Biochemist: The target is a GNAT family acetyltransferase from Priestia: MKTEVRLLTDEDLKEAAIIYTNVFSARPWNEPWSINTAYARLYDISKTPGYIGIGYFHSENNKLTGFIVGNEEQWANYKTFYVNEICVLSSTQQTGIGTSFYLSLTSYLYKKK

The starting minibinder is: MELRLLGEKEITNPVTGDTLYIAVYEDEDGDLVIDAEIEANDPDADAIAFRAREFDLQLKLNR

Modelled complex:
Amino acid sequence: MKTEVRLLTDEDLKEAAIIYTNVFSARPWNEPWSINTAYARLYDISKTPGYIGIGYFHSENNKLTGFIVGNEEQWANYKTFYVNEICVLSSTQQTGIGTSFYLSLTSYLYKKK
Amino acid sequence: MELRLLGEKEITNPVTGDTLYIAVYEDEDGDLVIDAEIEANDPDADAIAFRAREFDLQLKLNR
């Protein structure tokens, strides 16, 4: 499977919300998400200072297959990277290594000023 | 291209038993590069997820 990794746009969050809803409405979480509330959650995360959102897209059909959303935070005298959510759908090519890794992400630290 | 490791962490998801290895690097321009490796505890799982609200999922960055 060939994949593309890039930064998430606001439009991509709509597709991410579908994944989020399906994952967290199922076991073991069983949370009553809707696409609208999942989108609202992801949108709020995307407006957090230091936000980094990265998507993993299937190159043939451009479908989102996984994402990481989080933010860089200032602590006392160092920075931290806080990982809000990671969701990755299983790959049809899980044989051998299973689902151990098909998400490799490149990101940028965007300073507000 | 030369990457400088800023921080890394290995975590087992306490809810699902899935494992995550995540590393954050700095490239030559000072931009972050994130690398993640995951493994499902259940080989038939349809998805893998990690959430900060379930456990302390953050990395100290040496920068």

All structures and binding changes here are computed predictions, not laboratory measurements.

Do the binder replacements D35K and L61F strengthen its hold on the target?

Structural biologist: D35, on strand 3, grazes target L103, S104 and L105; L61, on strand 5, rests against target E72, K79, T80 and F81. Predicted binding gets weaker, so the starting sequence remains the working design. K35 meets target Y102, F61 keeps leucine's contacts, and binder V15 leaves target P28. Neither replacement is clearly responsible.

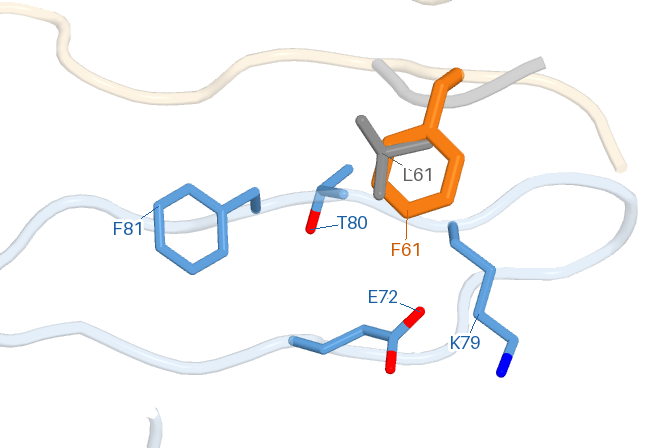
L61F beside target E72, K79, T80 and F81, with the old side chain gray, the new orange and the target blue. Dashes in these pictures mark polar contacts in a single prediction; the discussion ignores those that don't recur across predictions.

Biochemist: Consider V24A with F50R. Does that raise, lower or preserve binding?

Structural biologist: V24, on strand 2, brushes target F81; F50, on strand 4, lies against target I86 and pairs with its backbone. The combination sharply lowers predicted binding and is dropped. No reliable bound arrangement emerges, possibly because arginine brings charge into a hydrophobic contact.

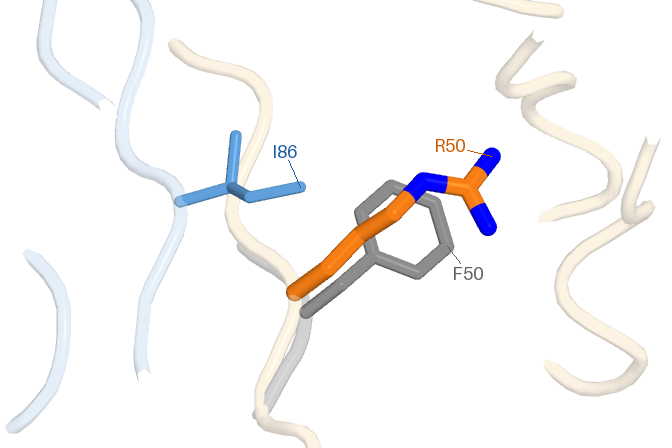
F50R beside target I86.

Biochemist: Is E10D with D31N an improvement?

Structural biologist: E10, on strand 1, has no consistent target partner, and D31, on strand 3, skims target L109. Predicted binding is neither better nor worse, so the working design stands. N31 reaches target Y110 without evident benefit, while D10 stays unengaged.

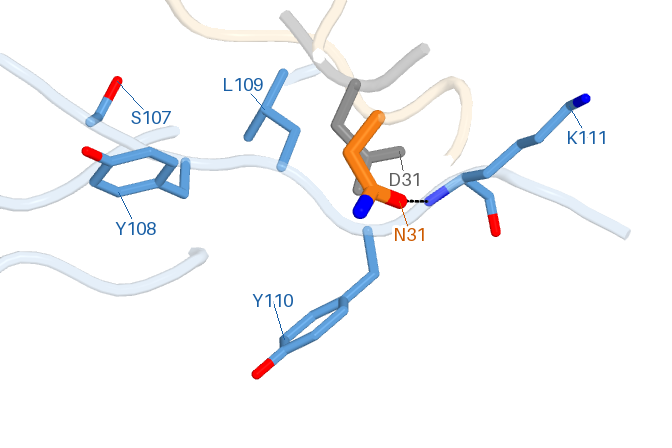
D31N near target Y108, L109 and Y110.

Biochemist: Should E37L with E39R bind better or worse than the working design?

Structural biologist: Both strand 3 glutamates just reach target S100. This design should bind about the same and is not kept. L37 meets target Y102 and R39 hydrogen-bonds to target S100, apparently adding little.

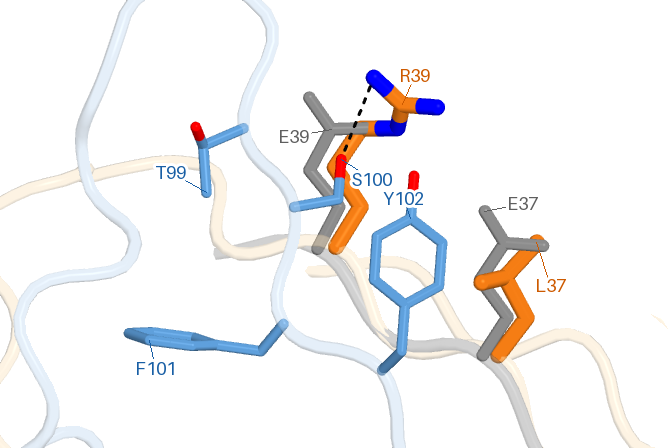
E37L and E39R near target S100, F101 and Y102.

Biochemist: Would V15K with D31N tighten or loosen the grip?

Structural biologist: Loop residue V15 touches target P28, and D31 skims target L109. The modelled grip tightens, making this the working design. K15 spans target P28 and W29, while N31 only grazes target L109 and Y110. Lysine's long hydrocarbon stem may suit the proline and tryptophan rings, though V15K never appears alone.

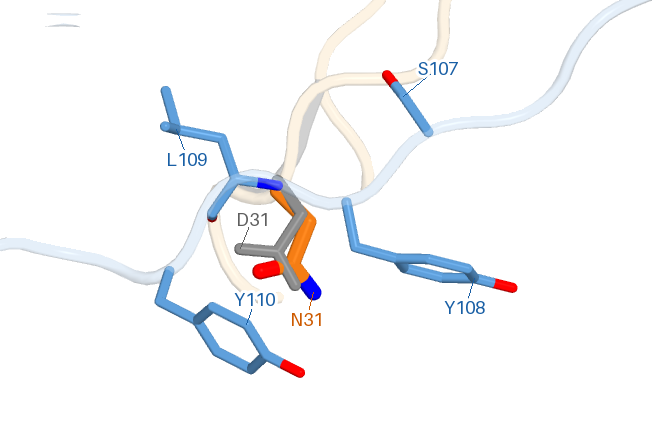
D31N beside target S107 through Y110.

Biochemist: With I48Y and N62D, does the binder hold on as well as before?

Structural biologist: I48, on strand 4, pairs with target V88 and touches target F101; loop residue N62 has no regular partner. It is predicted to hold even better, and both replacements carry forward. Y48 keeps those contacts and adds target S90 and L103. Its broad ring plausibly covers more surface, although an effect of the still unengaged D62 cannot be excluded.

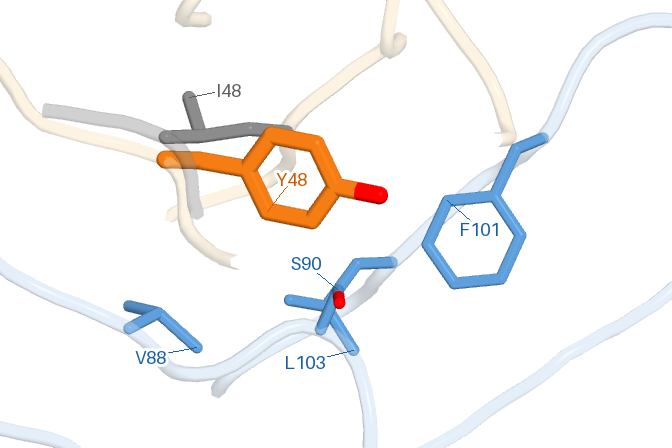
I48Y among target V88, S90, F101 and L103.

Biochemist: Do K15V and Y48I strengthen the hold?

Structural biologist: Here K15 touches target P28, and Y48 lies against target S90, F101 and L103. Computed binding weakens, so both stay. V15 still meets target P28, but I48 loses target S90 and L103, consistent with the larger ring being useful.

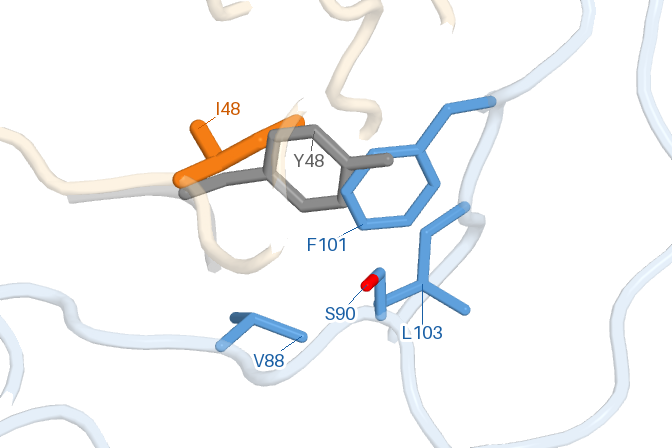
Y48I among target V88, S90, F101 and L103.

Biochemist: Take L32K with R51L. Is binding raised, lowered or preserved?

Structural biologist: L32, on strand 3, pairs with target L109. R51, on strand 4, forms salt bridges with target E31 and E85, hydrogen-bonds to target Y20 and leans on target F24. Predicted binding falls steeply, and the design is dropped. Of arginine's partners, L51 retains only F24. K32 gains a salt bridge to target E72, which probably cannot offset leaving two glutamates without their positive partner.

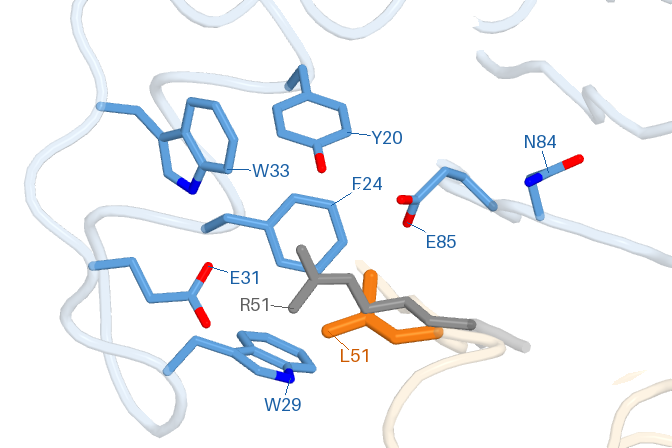
R51L among target Y20, F24, E31 and E85.

Biochemist: Does D35E with R51Q represent an improvement?

Structural biologist: D35 now hydrogen-bonds to target T106, and R51 bridges the two target glutamates. This is a predicted regression, so neither is kept. E35 loses that hydrogen bond. Q51 touches target F24 and hydrogen-bonds to target E31, but a neutral amide makes no salt bridges, which likely contributes.

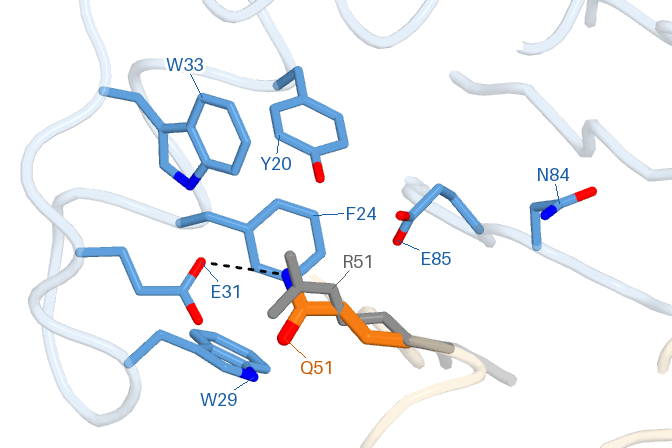
R51Q among target Y20, F24, E31 and E85.

Biochemist: How should T16R with L57I compare with the working design?

Structural biologist: Both sit in loops, T16 against target P28 and W29, and L57 against target V83, with a backbone hydrogen bond. This design should bind far worse and is discarded. R16 loses target W29, I57 keeps leucine's contacts, and binder F50 loses its packing against target I86. Arginine's bulk or isoleucine's branching may disturb the fit.

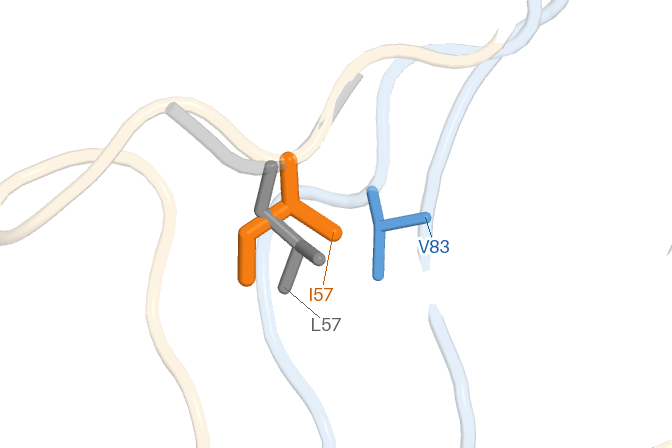
L57I beside target V83.

Biochemist: Would R53F with L61W tighten or loosen the grip?

Structural biologist: Loop residue R53 sits near the similarly charged target R41, and L61 lies against target E72 and K79 through F81. The modelled grip loosens greatly, leaving the working design unchanged. F53 removes the charge conflict and W61 adds a hydrogen bond to the target T80 backbone, so these contacts explain little. Perhaps the bulky rings shift the binder, since its D35 bond to target T106 and F50 packing against target I86 disappear.

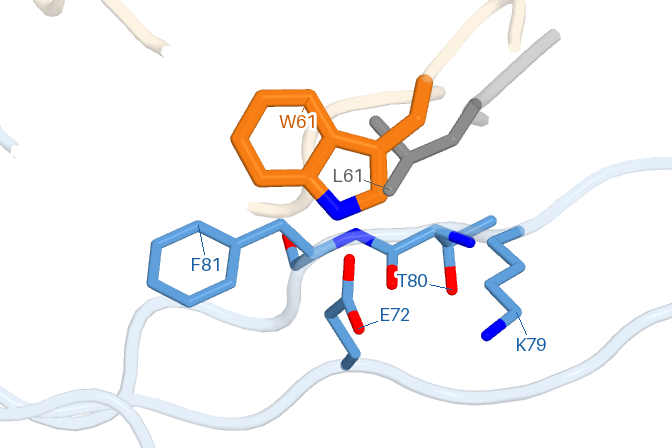
L61W beside target E72, K79, T80 and F81.

Biochemist: Does A49E with F50Q hold on as well as before?

Structural biologist: On strand 4, A49 nestles against target F24 and W29, and F50 against target I86. It is predicted to hold far less well and is dropped. There is no dependable model of the complex; both polar replacements probably suit this hydrophobic surface poorly.

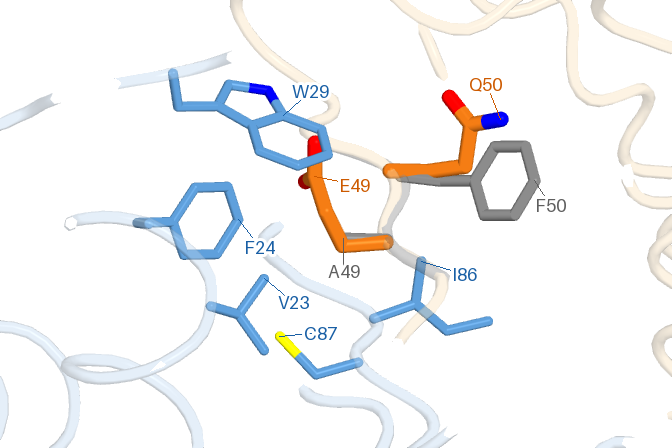
A49E and F50Q near target F24, W29 and I86.

Biochemist: Do A36I and Q58T strengthen the hold?

Structural biologist: A36, on strand 3, pairs with the backbone of target L105; Q58, on strand 5, touches target Y82. Predicted binding strengthens, and this becomes the working design. I36 trades that backbone bond for packing against target I68, while T58 touches target T80 as well as Y82. Both beta-branched side chains favor strands, so either could help through shape or packing.

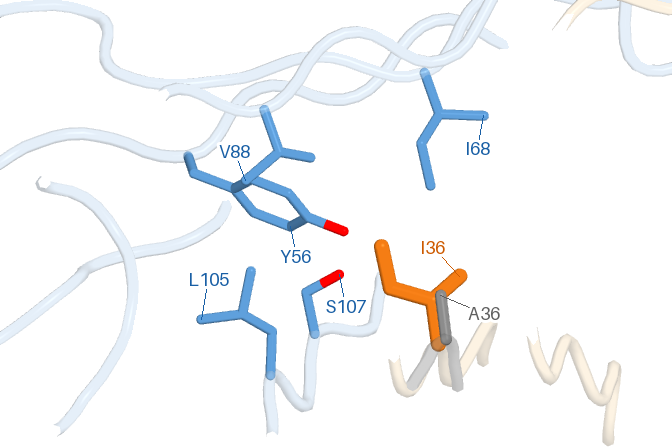
A36I near target Y56, I68, V88 and L105.

Biochemist: Consider R53G with K60R. Does that raise, lower or preserve binding?

Structural biologist: R53 still neighbors target R41, and K60, on strand 5, rests against target Y78. It lowers predicted binding, so neither carries forward. R60 keeps the tyrosine contact, G53 merely brushes target Y82, and binder R51 now approaches target R41. Glycine may make the loop too flexible.

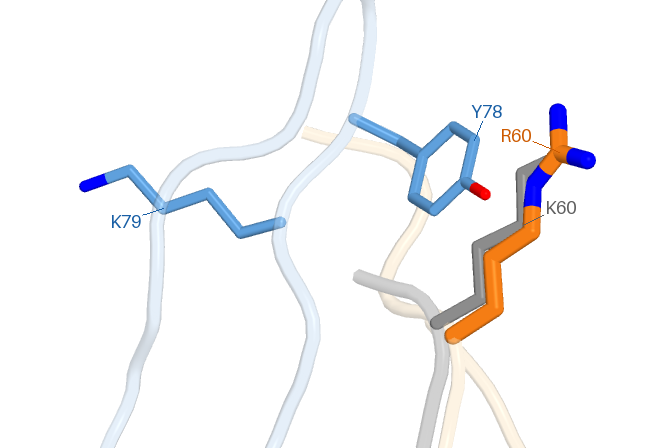
K60R beside target Y78 and K79.

Biochemist: Is A40P with K60R an improvement?

Structural biologist: Loop residue A40 grazes target F101, and K60 touches target Y78. Computed binding is essentially unchanged, so the working design stands. P40 settles against target F101 and R60 retains target Y78. Arginine seems tolerated here, pointing toward R53G as the previous design's liability.

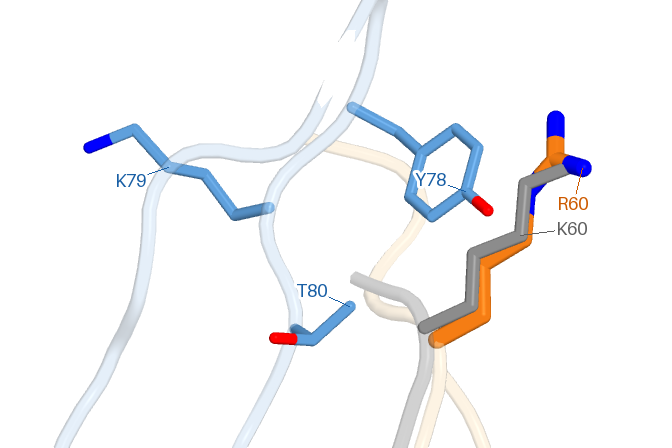
K60R near target Y78, K79 and T80.

Biochemist: Should L59K with R63F bind better or worse?

Structural biologist: L59, on strand 5, pairs with target F81. Terminal R63 forms a salt bridge with target E72 and a backbone bond with target K79. This design should bind much worse and is set aside. Neither new residue keeps a stable contact, and binder L57 loses its backbone bond to target V83, suggesting that this end peels away.

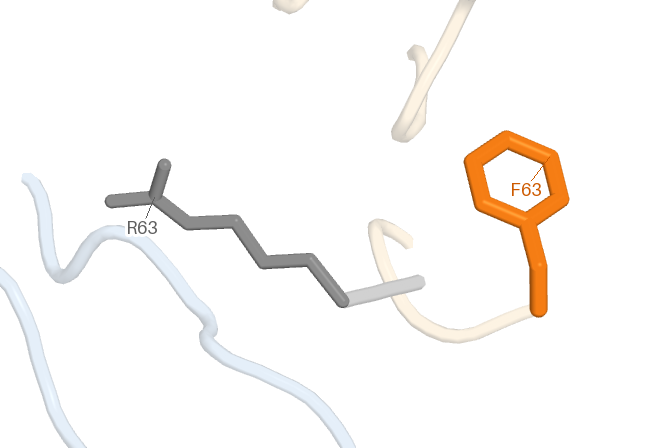
R63F, with the old binder laid onto the new pose and no target residue close enough to draw.

Biochemist: Would F50M with R51L tighten or loosen the grip?

Structural biologist: F50 covers target I86, while R51 engages target Y20, F24, E31 and E85. The predicted grip loosens greatly, so neither is kept. M50 retains only the backbone bond, and L51 touches target F24 and W29 without arginine's polar bonds. Lost packing and lost charge pairing may both matter.

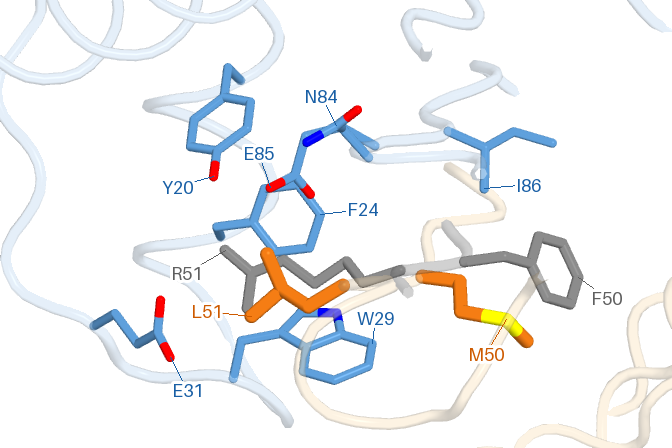
R51L and F50M among target Y20, F24, E31, E85 and I86.

Biochemist: Which design comes out best overall?

Structural biologist: The one carrying V15K, D31N, A36I, I48Y, Q58T and N62D, predicted to bind far better than the start, with a confidently modelled interface: MELRLLGEKEITNPKTGDTLYIAVYEDEDGNLVIDIEIEANDPDADAYAFRAREFDLTLKLDR

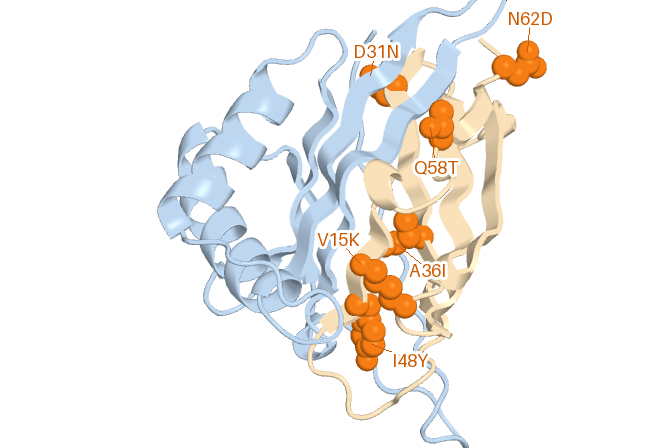
The final complex, with the target pale blue, the binder pale orange and side chains differing from the start as orange spheres.

Biochemist: What does this target want from a binder?

Structural biologist: The predictions favor backbone pairing along target K79 to S90, supplied by binder strands 4 and 5 and their adjoining loops. At the center, they favor small A49 against target F24 and W29, aromatic F50 against target I86, and positive R51 between target E31 and E85. Toward the binder's end, they favor keeping leucines at 57, 59 and 61 and arginine at 63.

Around that core, the favored binder has long-stemmed lysine at 15, hydrophobic isoleucine at 36, aromatic tyrosine at 48 and compact threonines at 16 and 58. The predictions argue against polar side chains at binder positions 49 and 50, neutral ones at 51, glycine or phenylalanine at 53, and aromatic rings at 61. Because replacements come in pairs, each single-position preference remains an inference.